# Designing an Antibody Fv Against a Bacterial Cupin Domain

The target is an (S)-ureidoglycine aminohydrolase cupin domain-containing protein from Bacteria.

Target sequence: MNVKIPSVAGAANIDLKPIGQRDGADQGDPQVSAHTISNDGSIHVGVWECTPGGWPIVDRGDTEVASIVSGKGVITDADGAEQALVPGSVVTLPKGWSGRWDITETLRKVYVIVA

Starting antibody, VH and VL: VH: QVQLQESGAELVRPGASVKLSCKASGYTFILAYINWVKQRPGQGLEWIGNIQLGSGSTNYNQKFKDKATLTVDKSSNTAYIQLSSPTSEDSAVYYCTRKEGAIYYWGQGTTLTVSA VL: DIQLTQSPALMSASPGEKVTMTCSASSSVGFIYWYQQKPRSSPKPWIYLTDDLVSGVPARFSGSGSGTSYSLTISSMEAEDAATYYCQQNVGIPKTFGGGTKLELK

Modelled complex:
């Protein structure tokens, strides 16, 4: 079936497919669930959820824009500056970025990744 | 769990360079930071800077850039702060802190006294 | 630099009283940290990410706020709560602390 405008209603409440532990976790045991809304190879749009824990990012290979739907956490830049992850936060993680995520309350985001 | 052990109290003369240490327990996290904080009586708390244990990369509060030099020894998980040309203004308690998850844990502090 | 202004600088409370102290930021920070410090001791992490209690902190403590305005509340003062409380922001560089609120037992 072809869907001309991929969408999801109520991203906060849809069921997500379990993926397993977040790769590279160095704090806690963060478990990822996700749902792909669309992915054409250039632009990947989805819903993602992760339980408490943390992991580093080294030299991010793509750009992500994410809107936080629920949960709580913090992003820490390479220089130690921090940014809140709370409902309503919008973050842009540019290609080449290094830092880390630390989730303190199960966090759900809607994201766009541009290759 | 507190995993930071700082070096003992120091008494130095003005101008005599001093190096304080902060040993972190456990494995070195690749992006883990040690922050240094100065506390003088009546002056509150001032962030001096931080250093990333894995890379040795530093960020300084501009106020302290010509006073403090931060270094690490990765093999021992030990961070250092060296204070150049100390004066009485440098007499304080120096703390190191480490973020673990979302929480900053503090060492016990090192008292530095610079006496004439 | 992002300045944090704590109010009041000094306050006292009797056992059982509700205590509220504030931390105002010169620009929006999104969240803050709170520390408790007693004489001759290092600051102890107390509240992180605005409103999360560090393990072992009594449930009578709470944090709240957003943007530039934050508070720490003790629902019912206990003698052991007498201490100086500091707020901290880590959003801007340099990282900065408030000047402290000294809470005394009345």

Everything that follows is computed, not measured: the structures are modelled, and each call on affinity reflects how favourably a model rates the interface.

## CDR-H1 and CDR-L3

The first design makes two changes, Thr28Ser in VH and Ile93Arg in VL (numbering runs sequentially along each chain). Together they are expected to enhance affinity over the starting antibody. VH residue 28, in CDR-H1, has no steady contact with the target before or after. VL residue 93, in CDR-L3, does: Ile93 rests on target Ala81, while Arg93 reaches target Asp79 and forms a salt bridge. A positive side chain probably suits this acidic neighbour better than a greasy one. The contacts point to Arg93, but the two changes are not tested apart. Both carry forward in the current lead.

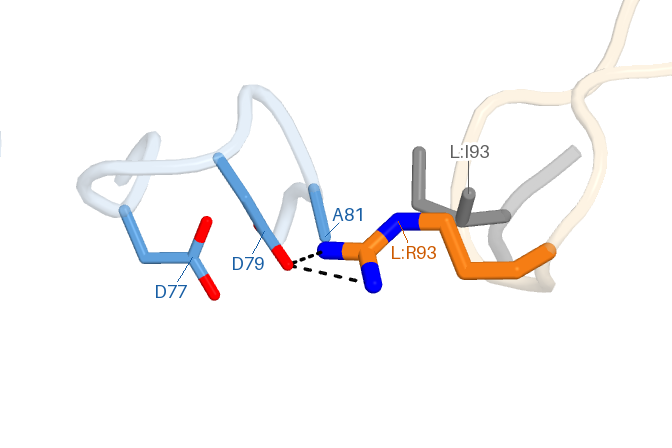
Close-up of VL Ile93Arg, with the old side chain in gray, the new one in orange and target residues Asp77, Asp79 and Ala81 in blue. Only one of the repeated predictions is pictured each time, with dashes for its possible hydrogen bonds; the text counts only contacts that most of the models share.

## Position 33 of CDR-H1

The next design changes VH Tyr33Phe, and affinity is expected to stay about level with the current lead. Tyr33 hydrogen-bonds to the backbone of target Ala78 and lies against Ala78 and Asp79. Phe33 keeps the ring against those residues and touches Gly80 as well, but gives up the hydrogen bond. That bond, it seems, contributes little on its own here. The lead keeps Tyr33.

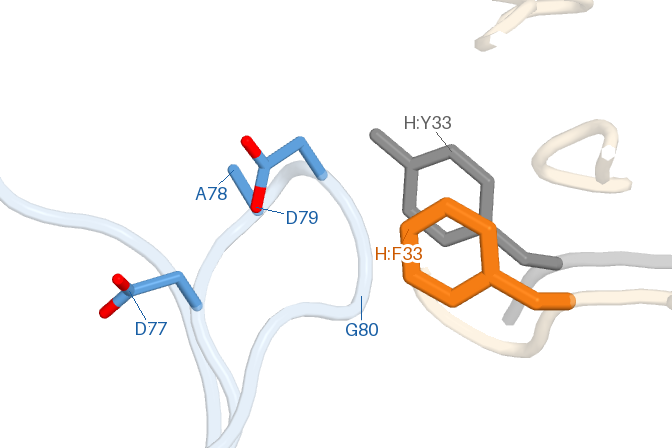
Close-up of VH Tyr33Phe, with target residues Asp77, Ala78, Asp79 and Gly80.

At the same position, the change Tyr33Asn is expected to enhance affinity. Asn33 loses the ring's contact with target Ala78 and Asp79 but still hydrogen-bonds to the backbone of Ala78. Around it, VH Gln52 gains a hydrogen bond to the backbone of Ala78, and VL Arg93 gains one to the backbone of Asp79. A backbone-to-backbone hydrogen bond between VL Asn90 and target Glu82 is lost. A likely reading is that a smaller side chain leaves its neighbours room to settle. Asn33 joins the current lead.

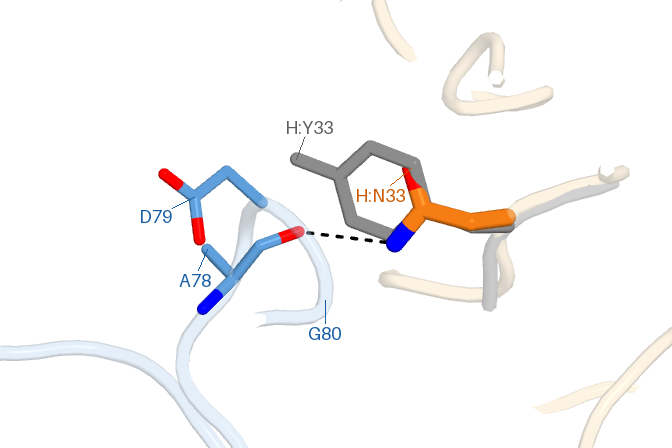
Close-up of VH Tyr33Asn, with target residues Ala78, Asp79 and Gly80.

Another design pairs Asn33Tyr with Gly101His, the latter in CDR-H3 of VH. It is expected to reduce affinity. Tyr33 recovers its contact with target Ala78 and Asp79, and His101 hydrogen-bonds to target Gln27 and Arg100, where Gly101 makes only slight contact. Meanwhile VH Asn50 and Gln52 lose their hydrogen bonds to the backbones of Asp79 and Ala78. The returning ring may be crowding these neighbours, though this pair alone cannot say which change is responsible. The lead stays as it is.

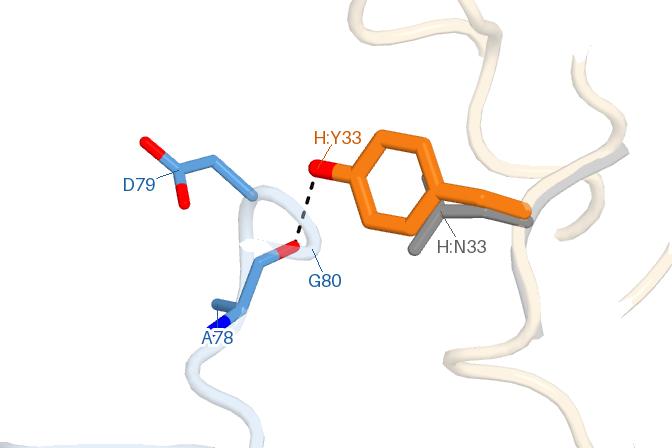
Close-up of VH Asn33Tyr, with target residues Ala78, Asp79 and Gly80.

With Asn33Asp in VH, no real shift in affinity is expected relative to the current lead. Asp33 is about the size of Asn33 but carries a negative charge. It drops the hydrogen bond to the backbone of target Ala78 and makes only marginal contact with Gly80, and VH Phe29 comes away from target Arg100. The similar outcome suggests that compact size matters more here than this one hydrogen bond. Asn33 is retained.

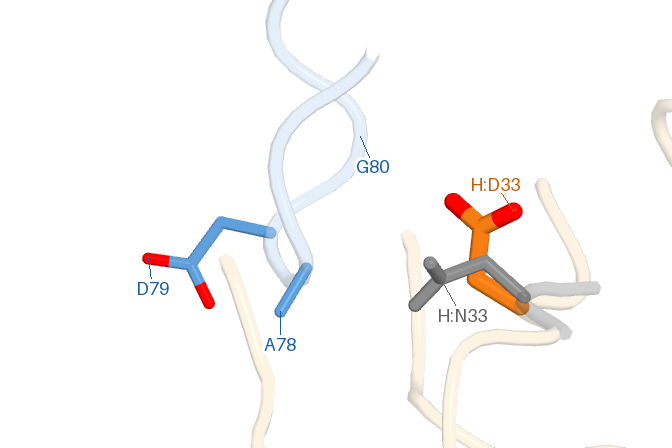
Close-up of VH Asn33Asp, with target residues Ala78, Asp79 and Gly80.

Asn33Trp puts the largest side chain at this position, and the design is expected to reduce affinity greatly. Trp33 still hydrogen-bonds to the backbone of target Ala78 and adds broad contact with Ala78 and Asp79. In exchange, VH Gln52 loses its hydrogen bond to Ala78, VH Phe29 leaves Arg100 and VL Phe31 leaves Glu82. Sheer bulk is the probable problem, since the residue's own contacts look favourable. The lead does not change.

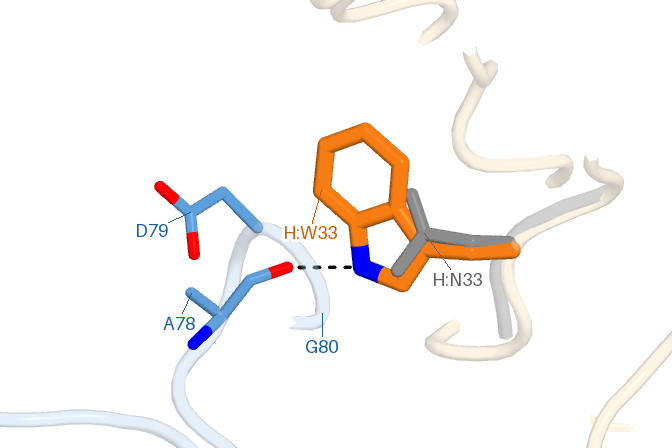
Close-up of VH Asn33Trp, with target residues Ala78, Asp79 and Gly80.

## CDR-H3 and CDR-L3

Now Gly101His in VH is tried by itself, and affinity is expected to remain about the same. Gly101 only grazes target Gln27, Arg100 and Asp102. His101 lies against Gln27, Gly53 and Asp102, and hydrogen-bonds to Asp102 and to the backbone of Ile103. The contacts do not explain why so much new contact brings no expected gain. The result does inform the earlier pair: with His101 roughly neutral alone, the loss there more likely traces to Tyr33. Gly101 stays in the lead.

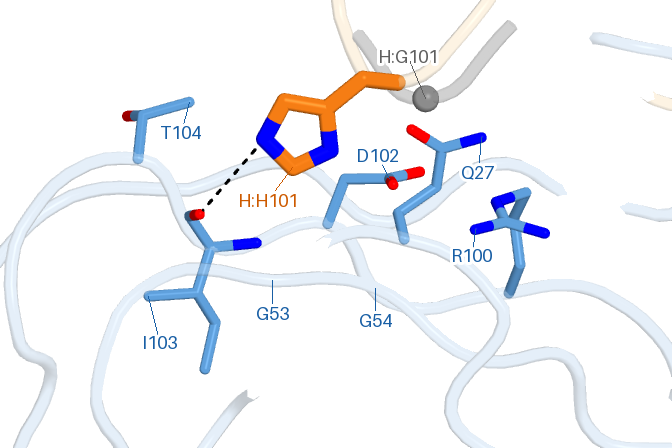
Close-up of VH Gly101His, with target residues Gln27, Gly53, Gly54, Arg100, Asp102, Ile103 and Thr104.

In CDR-L3, the change Val91Ser in VL is expected to enhance affinity. Val91 has only a fleeting contact with target Glu82, and Ser91 has no steady contact at all. The visible difference is next door, where VL Phe31 moves off Glu82 and onto target Lys72, Gly73 and Val86. Perhaps a small polar residue is simply more at ease than a greasy one near the charged Glu82. Ser91 is carried forward in the current lead.

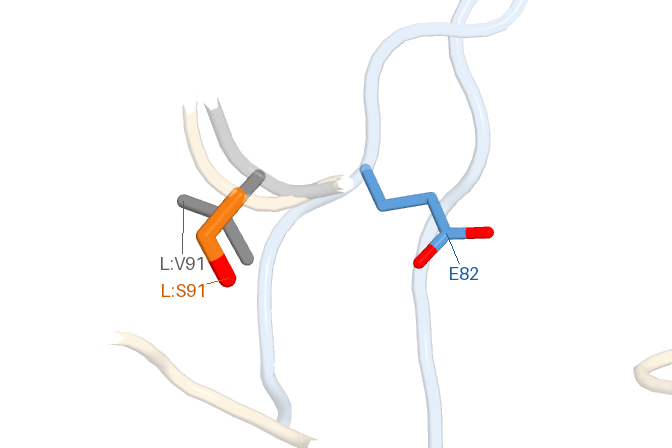
Close-up of VL Val91Ser, with target residue Glu82.

## CDR-H1 and CDR-L2

One design combines Asn33Ser in VH with Leu49Tyr in CDR-L2 of VL, and it is expected to reduce affinity greatly. In the lead, Asn33 hydrogen-bonds to the backbone of target Ala78. Leu49 lies against Lys72 and Val74, and its own backbone hydrogen-bonds to Lys72. With both changes in place, the model gives no trustworthy placement for either new residue, so their contacts cannot be read, nor can the loss be assigned to one of them. The lead stands.

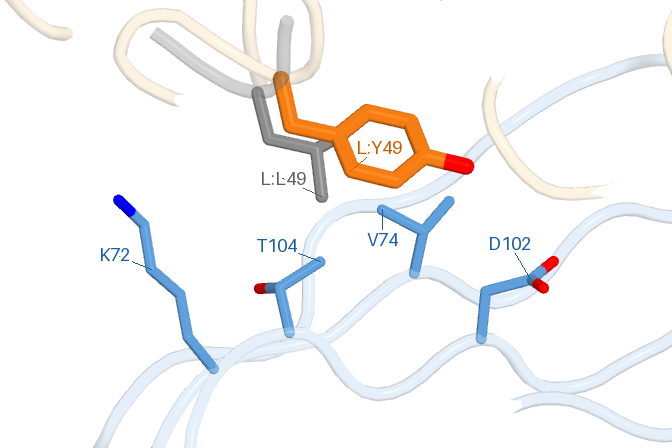
Close-up of VL Leu49Tyr, with target residues Lys72, Val74, Asp102 and Thr104.

Phe29Ser, in CDR-H1 of VH, is expected to make little difference to affinity. In the current lead Phe29 has no steady contact with the target, and Ser29 has none either. With nothing at the interface to lose, a near-neutral result is unsurprising. Phe29 remains.

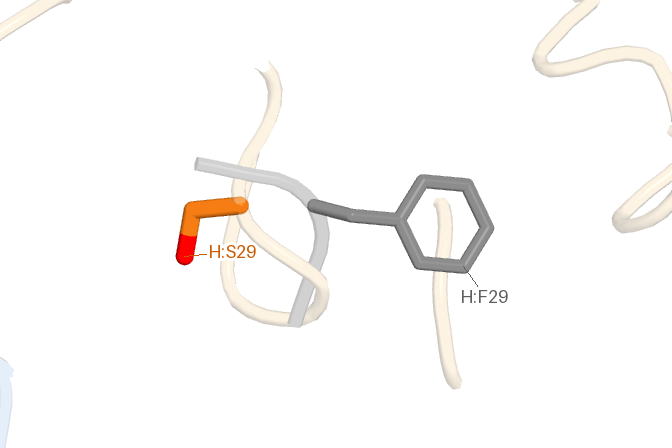
Close-up of VH Phe29Ser, with no target residue near enough to be drawn.

Adding a neighbour gives the pair Phe29Ser and Ile30Thr, both in VH, and again affinity is expected to hold about steady. Ile30 just brushes target Val58, and Thr30 loses even that. Such a slight greasy contact probably contributes little. Neither change is kept.

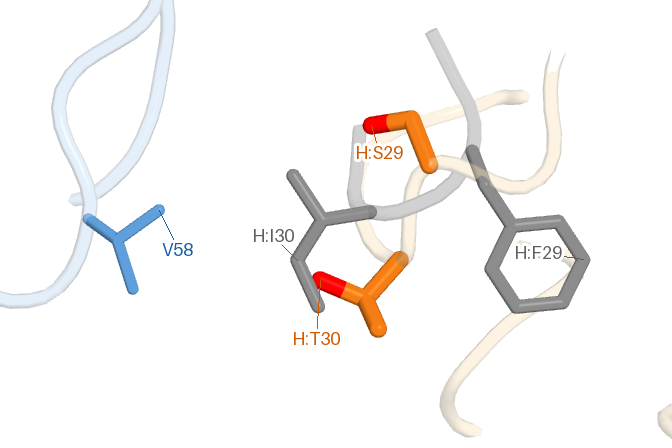
Close-up of VH Phe29Ser and Ile30Thr, with target residue Val58.

## CDR-H3, CDR-L1 and CDR-L2

Tyr104His, in CDR-H3 of VH, is expected to leave affinity much as it is in the current lead. Tyr104 hydrogen-bonds to target Glu82, and so does His104. VL Asp52 also no longer sits close to the like-charged target Glu105. Keeping the bond to Glu82 may be what makes the swap tolerable. The lead retains Tyr104.

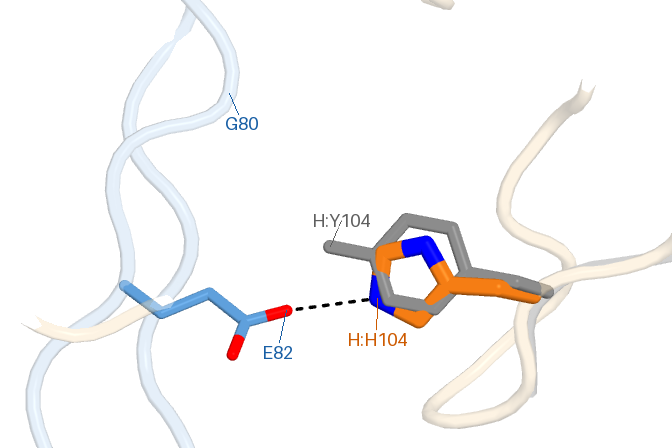
Close-up of VH Tyr104His, with target residues Gly80 and Glu82.

The next pair is Asn33Tyr in VH and Phe31Leu in CDR-L1 of VL, and the design is expected to reduce affinity greatly. Phe31 in the lead nestles among target Lys72, Gly73, Val74, Ala84 and Val86. Neither Tyr33 nor Leu31 is placed with confidence, so the new contacts are unknown. Leucine is smaller and lacks the aromatic ring, which could weaken that contact, but Tyr33 also accompanies an earlier loss. The two effects cannot be separated, and the lead is unchanged.

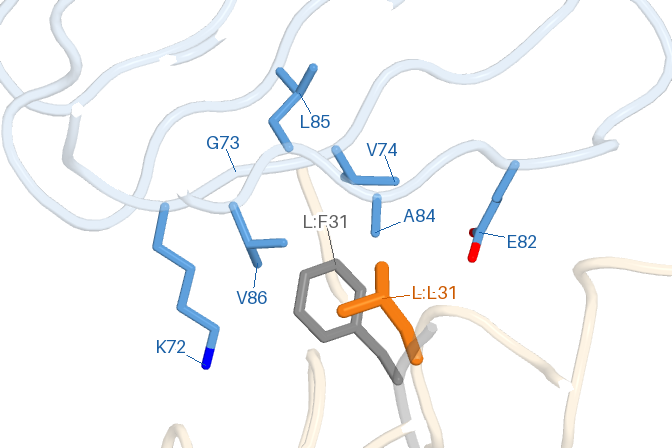
Close-up of VL Phe31Leu, with target residues Lys72, Gly73, Val74, Glu82, Ala84, Leu85 and Val86.

Ile30Thr alone in VH is expected to have almost no effect on affinity. The faint touch on target Val58 disappears, and VL Asp52 moves away from the like charge of target Glu105. As in the pair with Ser29, the lost contact is probably too slight to matter. Ile30 stays.

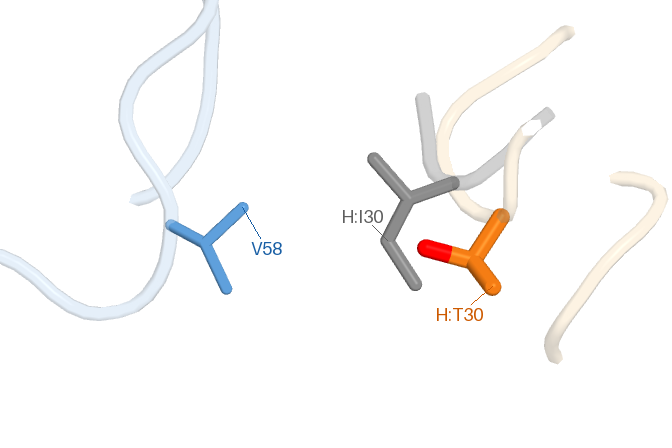
Close-up of VH Ile30Thr, with target residue Val58.

A further design joins Lys99Arg in CDR-H3 of VH to Asp51Ser in CDR-L2 of VL, and it is expected to reduce affinity. Arg99 preserves what Lys99 does, a hydrogen bond to target Thr76 and a salt bridge with Glu82, and also lies against Glu82. Ser51 replaces a salt bridge to target Lys72 with a hydrogen bond, while removing a like charge near Glu105. Losing the charge pairing with Lys72 is the likelier cost, although the two changes are not tested separately. Lys99 and Asp51 remain in the lead.

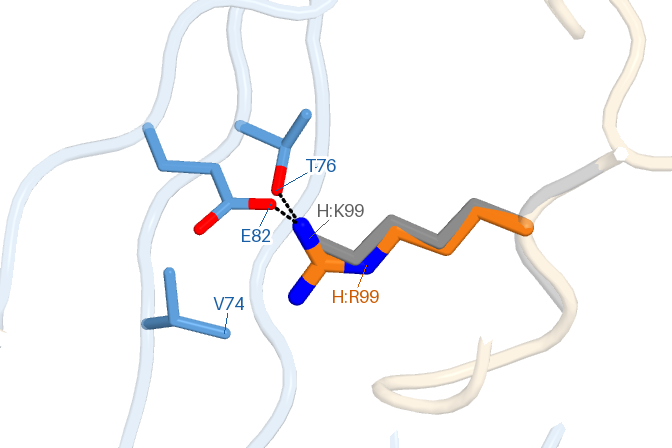
Close-up of VH Lys99Arg, with target residues Val74, Thr76 and Glu82.

## CDR-H2 and CDR-L3

Asn59Tyr in CDR-H2 of VH is combined with Asn90Arg in CDR-L3 of VL, and affinity is expected to come out about even with the current lead. Asn59 hardly meets target Asp79, whereas Tyr59 lies against Ala78 and Asp79. Asn90 hydrogen-bonds to Glu82 and to the backbone of Gly80; Arg90 forms a salt bridge with Glu82 instead, along with a backbone-to-backbone hydrogen bond. Yet VH Lys99 loses its salt bridge with Glu82, and Tyr104 its hydrogen bond there. Arg90 may be competing for the same acidic residue, cancelling its own gain. Neither change is adopted.

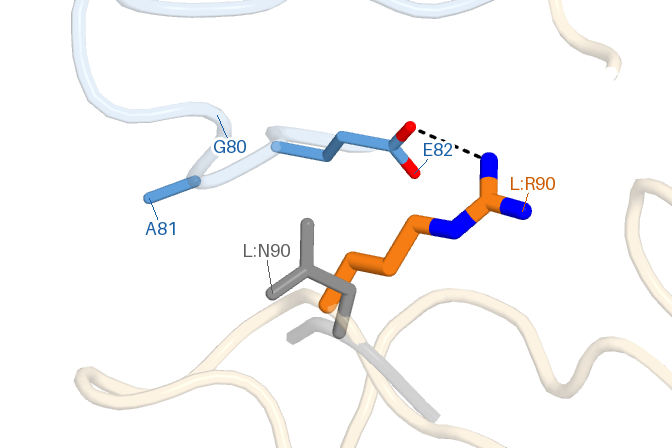
Close-up of VL Asn90Arg, with target residues Gly80, Ala81 and Glu82.

## The best design and what this target wants

The overall best is the lead set by Val91Ser. It carries Thr28Ser and Tyr33Asn in VH, and Ile93Arg and Val91Ser in VL, and is expected to enhance affinity greatly over the starting antibody.

Final antibody, VH and VL: VH: QVQLQESGAELVRPGASVKLSCKASGYSFILANINWVKQRPGQGLEWIGNIQLGSGSTNYNQKFKDKATLTVDKSSNTAYIQLSSPTSEDSAVYYCTRKEGAIYYWGQGTTLTVSA VL: DIQLTQSPALMSASPGEKVTMTCSASSSVGFIYWYQQKPRSSPKPWIYLTDDLVSGVPARFSGSGSGTSYSLTISSMEAEDAATYYCQQNSGRPKTFGGGTKLELK

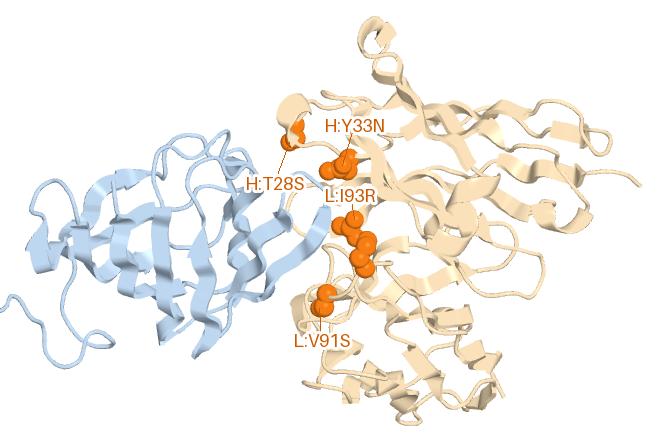
The whole final complex, with the target in pale blue, the binder in pale orange and the side chains that differ from the start as orange spheres.

The predictions favor a binder that answers this target's charges and keeps its bulk in the right places. Target Glu82 is a hub, met by VH Lys99 and Tyr104 and by VL Tyr33 and Asn90. It calls for positive or hydrogen-bonding side chains, and His104 appears to serve about as well as Tyr104. Adding another positive charge there, as Arg90 does, brings no expected gain in the one pair that includes it.

Target Lys72 calls for acidic partners, supplied by VL Asp51 and Asp52. Replacing Asp51 looks unwise, though that evidence comes from a paired change. Target Asp79 appears to welcome VL Arg93, with the same caution, since Arg93 arrives alongside Ser28.

VH position 33 favors a compact polar residue, Asn or Asp, over Tyr, and Trp fares worst of the single changes there. Ser33 remains unresolved because it is tried only with Tyr49. Nearby, VH Asn50 and Gln52 hydrogen-bond to the backbones of Asp79 and Ala78, so crowding them is best avoided. VL position 91 prefers small, polar Ser to greasy Val.

Greasy contact belongs on the light-chain side, where Phe31 and Leu49 cover the stretch around Lys72 and Val74. Changes at both coincide with large expected losses, but always beside a change at VH 33, so their own importance is likely rather than shown. VH positions 29 and 30 tolerate polar replacements, and Gly101 tolerates His, so these sites offer freedom more than affinity. The broader lesson is that added contact does not by itself promise a better design: Trp33 and His101 both gain contact without any expected benefit.